The nanobody studied here covered a surface of a GTP-binding protein from an unclassified member of the Cryomorphaceae. Part of this surface was a helix bearing glutamates, lysines and a few hydrophobic side chains, and the rest was formed by nearby strands, loops and a short helical turn. All structures and outcomes below were model predictions, and experiments might show different effects.

Target sequence: MKNIPDNVVFDEYELKYDAFKKPYPTSLSSPNFEKPTIRKISTSAITILKTKFKEINNEYEELLANVKYNELVYNAKYNFKPIPGQRYYLYRKENYNFLSIIKPHEWNQEFIGSFTLMSNDLWQKNS

Starting nanobody sequence: QVQLVESGGGLVQAGGSLRLSCAASGRKSFDYSVGWFRQAPGKEREIVGAINNVANSTYYADSVRGRVTISRDYAQNTVYLQMNSLKPEDTAVYYCAARTRPKVRPYLEEDDVDYWGQGTQVTVSS

The predicted pose of the binder on its target:
Amino acid sequence: MKNIPDNVVFDEYELKYDAFKKPYPTSLSSPNFEKPTIRKISTSAITILKTKFKEINNEYEELLANVKYNELVYNAKYNFKPIPGQRYYLYRKENYNFLSIIKPHEWNQEFIGSFTLMSNDLWQKNS
Amino acid sequence: QVQLVESGGGLVQAGGSLRLSCAASGRKSFDYSVGWFRQAPGKEREIVGAINNVANSTYYADSVRGRVTISRDYAQNTVYLQMNSLKPEDTAVYYCAARTRPKVRPYLEEDDVDYWGQGTQVTVSS
Repeated sequence: MKNIPDNVVFDEYELKYDAFKKPYPTSLSSPNFEKPTIRKISTSAITILKTKFKEINNEYEELLANVKYNELVYNAKYNFKPIPGQRYYLYRKENYNFLSIIKPHEWNQEFIGSFTLMSNDLWQKNS
Repeated sequence: QVQLVESGGGLVQAGGSLRLSCAASGRKSFDYSVGWFRQAPGKEREIVGAINNVANSTYYADSVRGRVTISRDYAQNTVYLQMNSLKPEDTAVYYCAARTRPKVRPYLEEDDVDYWGQGTQVTVSS
């Protein structure tokens, strides 16, 4: 699921903007009488808008990743109470995941990622 | 910091199979996404497929869908690309690539790649 919906306005605007920016020699989209003075969006303005869209999309994807991480850690098995500020390591098994203090290089378990419990009860993925 | 080393390339007849390997050093496991790109002479580099470790999901390009499989061996810290039913148009240099930025999508954008391997040549003869 994590894809941006097809109806994201900037993407649709960019596609429609490209068609809108290309005057067709055989027809005009608005034949009313006075064609409005439509200025082309400058290349620099388009670049700025595309950059902003990319930034928002990256933030959205990071949020989705954080949601997934918290789902994985909160559903994981462990027999201890995590201490805020301490780093823990999440591992995958066939039918469940588990959390441990054992680092991934100290044994042969399928590593998913390392996490620190924050004071607001969110698990933060460590780099 | 992290080195990705591809191996397993070579010459293979059309219809044949080949298994590429991407071994990582400097990091014991891939915590994010790992994928394969390829670049044929005179063409732009393109994604072949990728796996997202966290979501445990895969992406394959349409041009290879159904013919390739990406798998992992965590004990060897290695990712594999199994290619079957190879065609002459699969001839290219294949690159292993890794993204450490946290995203759940298996698709691996070239701009997001943090580490590249040096590439391994695959040549499919007719």

Residues were numbered sequentially along each chain, not by an antibody scheme. Every substitution was made in the binder, and each design was built on and compared with the current lead, initially the starting nanobody.

The first design combined Y32I in CDR1 with K103F in CDR3. Tyr32 had no steady target contact, while Lys103 hydrogen-bonded to target Asn58 and lay against Glu61. Predicted scoring placed the pair level with the current lead, and it was not kept. In a shifted pose, Ile32 made no lasting contact, and Phe103 rested on Glu61 without the hydrogen bond. CDR2 traded some contacts for others, so gains and losses may have canceled.

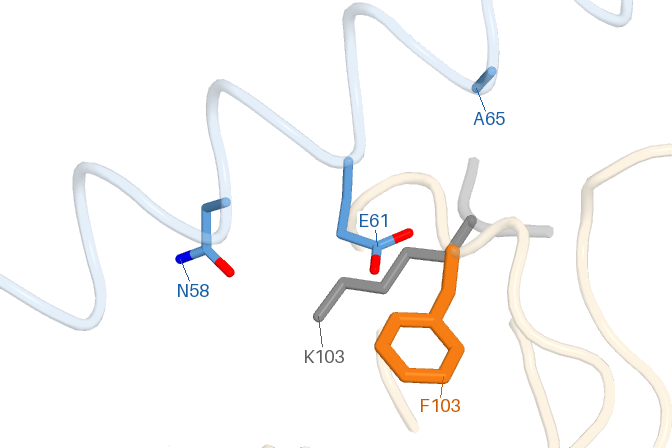
K103F with target Asn58, Glu61 and Ala65; in the close-ups, the old side chain is gray, the new one orange and the target's residues blue. Dashes in these pictures mark polar contacts in a single prediction; the description keeps to bonds found in a majority of the models.

R101L replaced a CDR3 arginine that formed a salt bridge with target Glu62. The design was predicted to underperform the current lead by a wide margin. It could not be placed on the target with confidence. Leucine cannot pair with a carboxylate, which suggested that a long, positive side chain mattered at this acidic part of the helix.

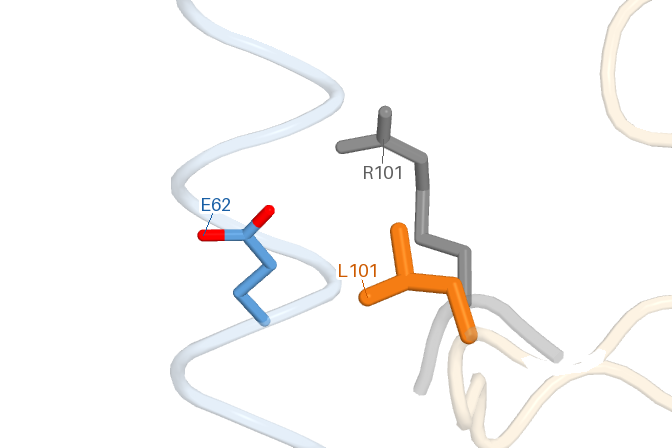
R101L, laid onto the earlier design's pose, with target Glu62.

N53R in CDR2 was paired with R105T in CDR3. Asn53 made a backbone hydrogen bond to target Arg92 and another bond to the backbone of Ile112, while Arg105 lay along target Glu61 in a salt bridge. Predicted binding was impaired, and no reliable pose emerged. Either a new positive charge near Arg92 or the loss of the Glu61 pairing could have been responsible.

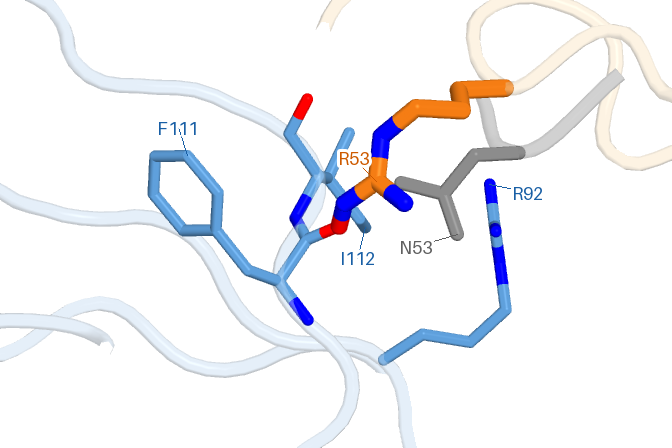
N53R with target Arg92, Phe111 and Ile112.

D31E and V104S changed a CDR1 aspartate resting on target Phe111 and a CDR3 valine nestled against target Leu64, Ala65 and Lys68. Computed scoring put the design far below the current lead, and its position on the target was uncertain. Serine would cover that hydrophobic patch poorly, but its effect could not be separated from that of the longer acid at position 31.

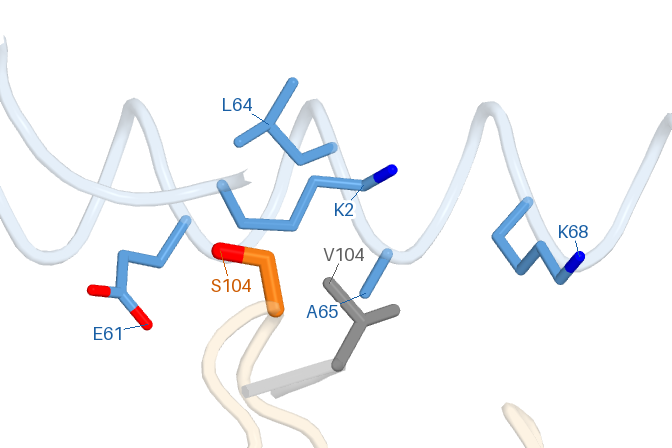
V104S, laid onto the earlier design's pose, with target Leu64, Ala65 and Lys68.

D31I altered the same aspartate beside target Phe111, this time alone. The design fell far short of the current lead in the prediction and yielded no dependable pose. Although a hydrophobic residue might seem suited to a phenylalanine neighbor, the site may have needed aspartate's charge or its effect on the shape of the loop.

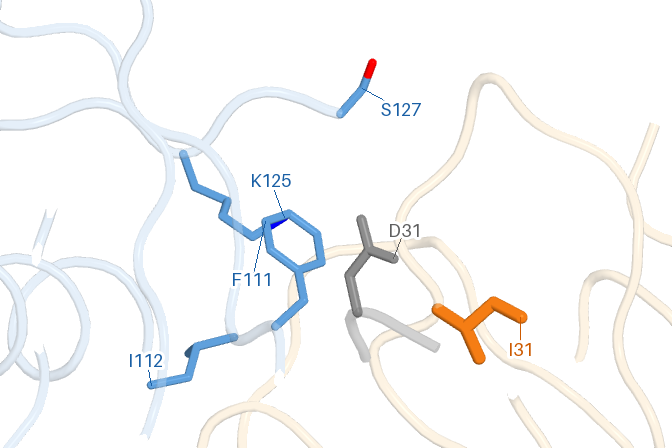
D31I, laid onto the earlier design's pose, with target Phe111, Ile112, Lys125 and Ser127.

Y32E and N53W replaced the tyrosine that lacked a steady contact and the asparagine bonded to target Arg92 and Ile112. Predicted binding improved, and the design became the current lead, with both substitutions carried forward. Glu32 hydrogen-bonded to target Tyr69 and formed a salt bridge with Lys125, whereas Trp53 only grazed Arg92. The pose shifted, and binder Val54 reached target Lys125. In the binder's framework, Arg72 and Tyr74 left target Glu110 for the backbone of Phe111 and for Pro104, respectively, and Arg72 was no longer near the like charge of target Arg92. The new charge pair and the relieved repulsion plausibly helped, although neither substitution was tested alone.

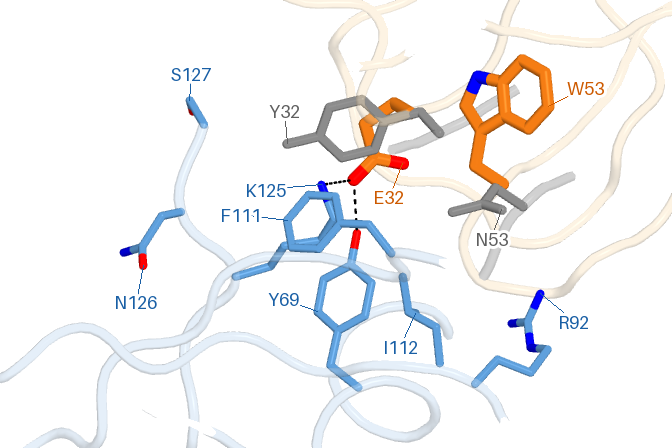
N53W and Y32E with target Tyr69, Arg92, Phe111, Ile112 and Lys125.

F30S removed a CDR1 phenylalanine that had no persistent contact with the target. Its predicted score lay below that of the current lead. Ser30 made no contact either, but the pose moved, and binder Val54, Arg72 and Tyr74 lost their newly acquired contacts. The phenylalanine may have supported the loop from within.

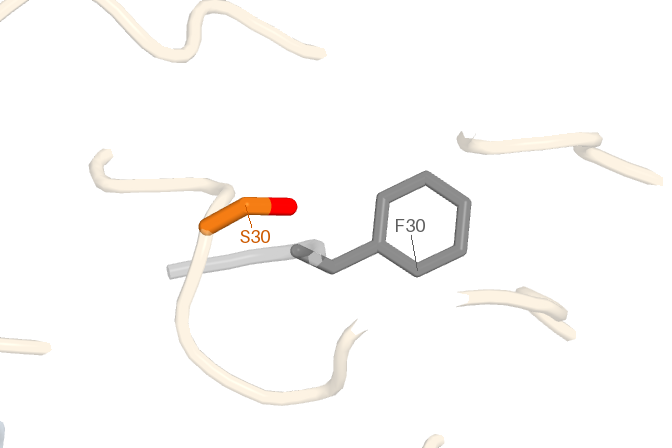
F30S, with no target residue close enough to be drawn.

A55L enlarged a CDR2 alanine that only brushed target Arg92. The design was predicted to outperform the current lead and replaced it. Leu55 settled against target Lys68 and Tyr69, while binder Glu32 packed more closely on Tyr69 and Lys125. Binder Val104 lost Lys68 but gained contact with Leu64. Leucine probably covered the aromatic ring and the hydrocarbon stem of the lysine, which alanine was too short to reach.

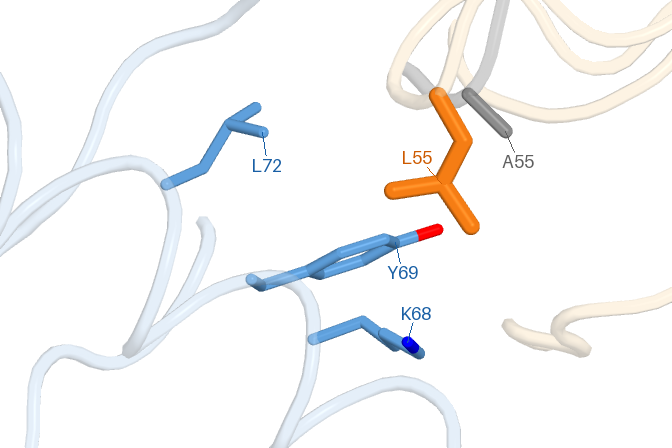
A55L with target Lys68, Tyr69 and Leu72.

D31L returned to Asp31, which now made a backbone hydrogen bond to target Lys125. Modeled binding was impaired. Leu31 had no steady partner, and neighboring Glu32 lost its packing on target Tyr69 and Lys125. As with isoleucine, a hydrophobic replacement seemed to unsettle this stretch of CDR1.

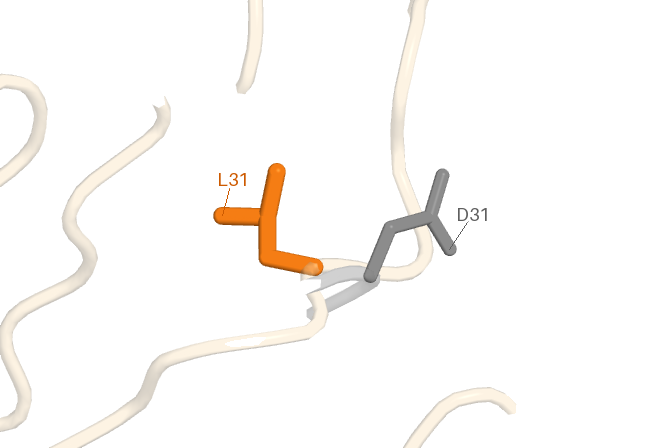
D31L, with the old binder laid onto the new pose and no target residue close enough to be drawn.

K28L and W53D replaced a CDR1 lysine lying against target Ser127 and the tryptophan that now made a backbone hydrogen bond to target Arg92. Predicted scoring placed the design far below the current lead, with no trustworthy pose. An aspartate near Arg92 might have looked complementary, but any such benefit did not make up for removing the large ring, the lysine or both.

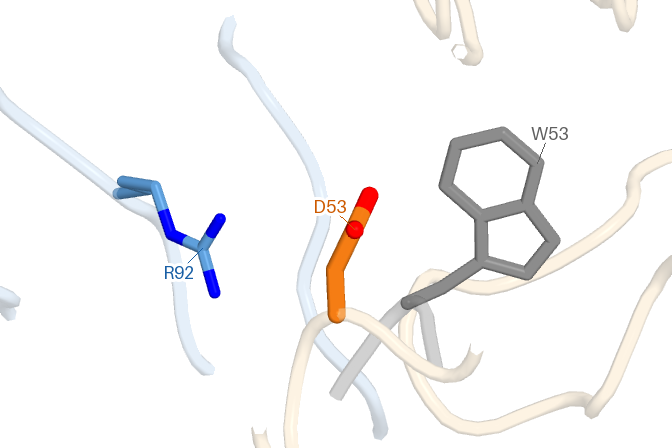
W53D with target Arg92.

D112N neutralized a CDR3 aspartate in marginal contact with target Lys54 and Asn58. The design roughly matched the current lead in the prediction and was set aside. Asn112 only skimmed Asn58, suggesting that the charge contributed little. Elsewhere, binder Glu32 lost its packing on Tyr69, Lys103 its bond to Asn58 and Arg105 its salt bridge with Glu61, all without evident cost.

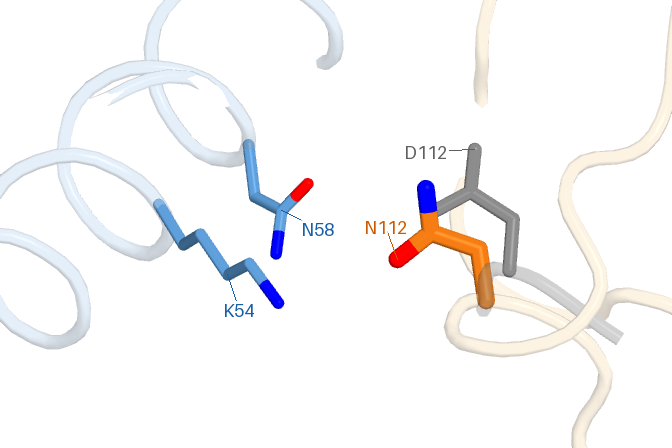
D112N with target Lys54 and Asn58.

L55F put an aromatic ring in place of the leucine on target Lys68 and Tyr69. Predicted binding was preserved, and leucine was retained. Phe55 kept both contacts and extended to target Leu72, and binder Val104 regained Lys68, but binder Asp31 lost its bond to Lys125. The patch apparently accepted either hydrophobic residue, with no net reward for extra size.

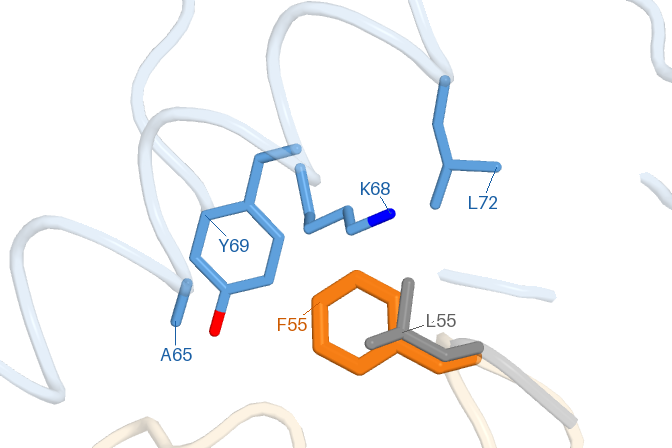
L55F with target Ala65, Lys68, Tyr69 and Leu72.

R101P replaced the arginine that by now formed salt bridges with target Glu55 and Glu62 and lay against Asn58 and Glu62. Computed scoring put it below the current lead. Pro101 kept the packing but neither salt bridge. The pose shifted, and although binder Arg99 found target Asn58, binder Asp31 and Glu32 lost hydrogen bonds and Pro102 left Glu62. As with leucine, the missing charge was a likely cause, perhaps compounded by a stiffer backbone.

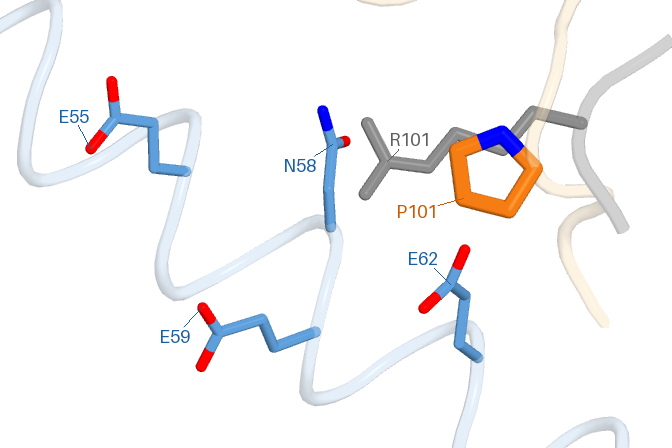
R101P with target Glu55, Asn58, Glu59 and Glu62.

N52W and L108I changed a CDR2 asparagine that scarcely reached target Tyr69 and a CDR3 leucine with no steady contact. The design was predicted to surpass the current lead, and both substitutions were carried forward. Trp52 spread across target Ala65, Lys68 and Tyr69, while Ile108 made no lasting contact. Binder Asn56 gained a hydrogen bond to Arg92, Pro102 packing on Ala65 and Val104 a backbone bond to Glu61, although Glu32 and Leu55 gave up some packing. Burial of the helix face by the indole ring was a plausible explanation, but an indirect contribution from Ile108 could not be excluded.

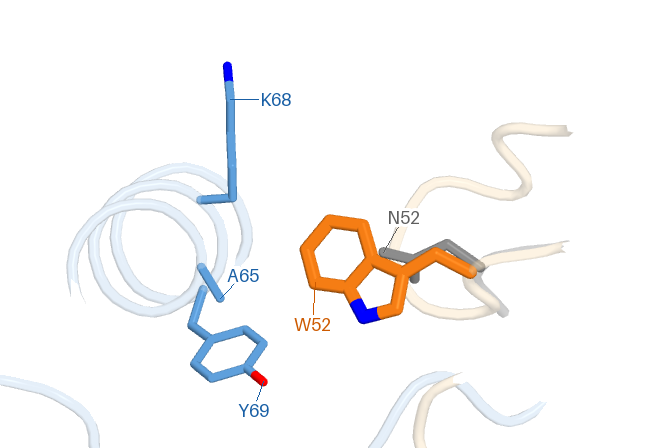
N52W with target Ala65, Lys68 and Tyr69.

V34T and D112E altered a CDR1 valine without steady target contact and the aspartate that, in the current lead, formed a salt bridge with target Lys54. Modeled binding was essentially unchanged, and the pair was not adopted. Neither new residue held a contact, and binder Pro102 slipped off target Ala65. The Lys54 salt bridge therefore appeared dispensable, consistent with the result for D112N.

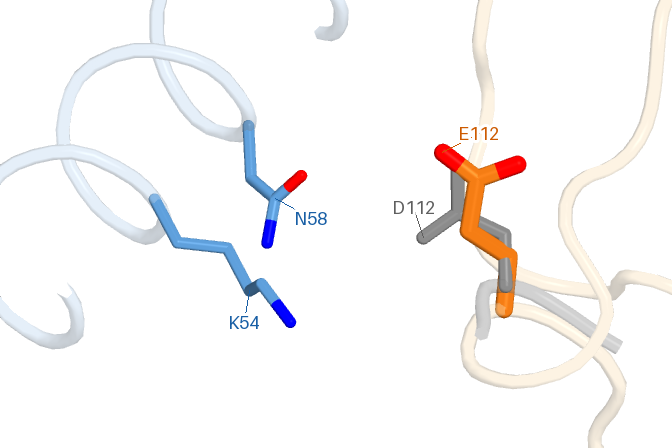
D112E with target Lys54 and Asn58.

K28Y and D31Y placed tyrosines where Lys28 had rested on target Ser127 and Asp31 had lightly touched target Lys125 and Ser127. Predicted scoring ranked the design far below the current lead, and no pose could be assigned with confidence. Two bulky rings may have crowded the end of the target chain, or the loss of Asp31 may again have disturbed the loop.

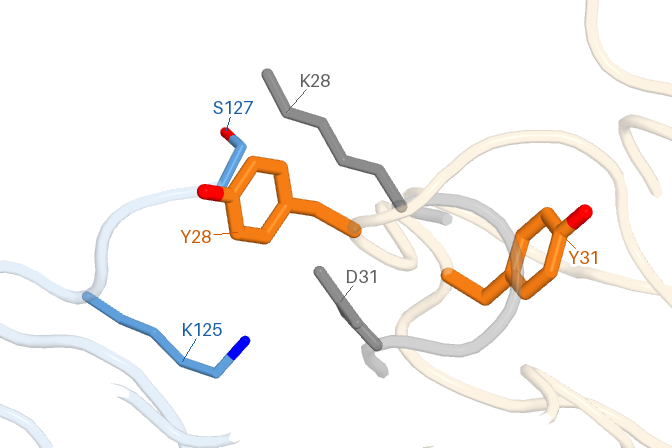
K28Y and D31Y, laid onto the earlier design's pose, with target Lys125 and Ser127.

D31S was combined with R101N. In the current lead, Asp31 only grazed target Lys125 and Ser127, and Arg101 only grazed target Asn58 and Glu62. The design was predicted to trail the current lead by a large margin. Ser31 made a backbone hydrogen bond to Lys125 and binder Glu32 regained packing there, while Asn101 had no steady partner. These contacts did not explain so large a loss, although both positions had already proved sensitive when changed alone.

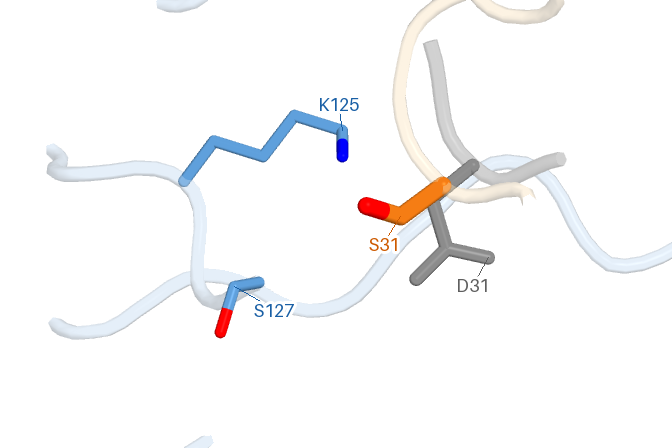
D31S with target Lys125 and Ser127.

R105P replaced the CDR3 arginine paired with target Glu61. Predicted binding was severely impaired. Pro105 made no lasting contact, and in CDR2, Trp52 lost target Lys68, Leu55 lost Leu72 and Asn56 lost its bond to Arg92. New packing by binder Glu32 and Pro102 did not compensate. Because the Glu61 salt bridge had vanished harmlessly with D112N, distortion of the loop by proline may have mattered as well as the lost charge.

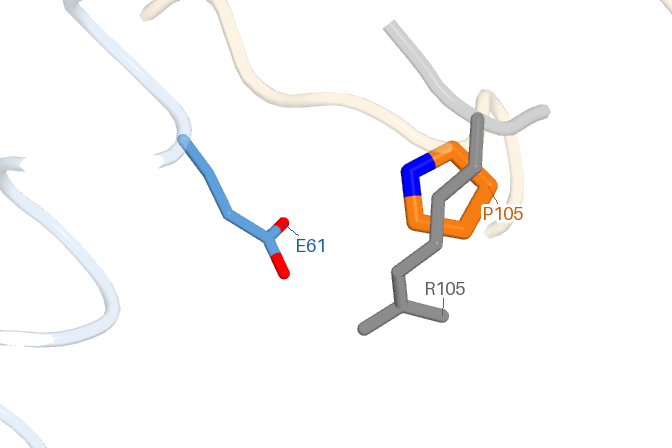
R105P with target Glu61.

The best design overall carried Y32E, N52W, N53W, A55L and L108I. It was predicted to be far better than the starting nanobody, and its interface was modeled with confidence.

Final nanobody sequence: QVQLVESGGGLVQAGGSLRLSCAASGRKSFDESVGWFRQAPGKEREIVGAIWWVLNSTYYADSVRGRVTISRDYAQNTVYLQMNSLKPEDTAVYYCAARTRPKVRPYIEEDDVDYWGQGTQVTVSS

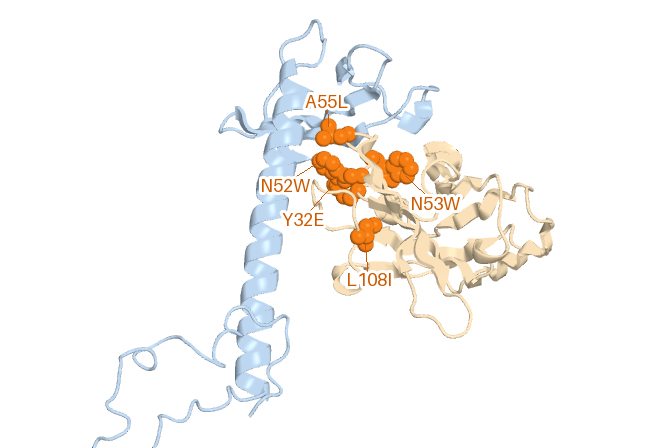
The whole final complex, with the target in pale blue, the binder in pale orange and the side chains that differ from the start as orange spheres.

The predictions favored hydrophobic cover over the target's helix from Leu64 to Leu72, supplied by binder Trp52, Val54, Leu55 and Val104. Position 55 did better with leucine than with alanine, and phenylalanine served about equally well. Beside this patch, they favored an acid at binder position 32 to meet target Tyr69 and Lys125, introduced together with tryptophan at 53. Binder residues 53, 54 and 56 hydrogen-bonded to target Arg92, while framework Arg72 and Tyr74 engaged the region around target Phe111. Toward the acidic stretch around target Glu61 and Glu62, the predictions favored keeping arginines at binder positions 101 and 105, whereas positions 103 and 112 appeared more tolerant.

The changes to avoid, according to the predictions, were replacing binder Asp31 or Arg101, reducing Phe30 to serine and placing proline at 105. Designs that replaced binder Lys28, put serine at 104 or put a charge at 53 also fared poorly, although only as paired substitutions. Binder Phe30, Asp31 and Arg101 had little or no direct contact in the final model, so sparse contact was no sign that a residue could be freely changed.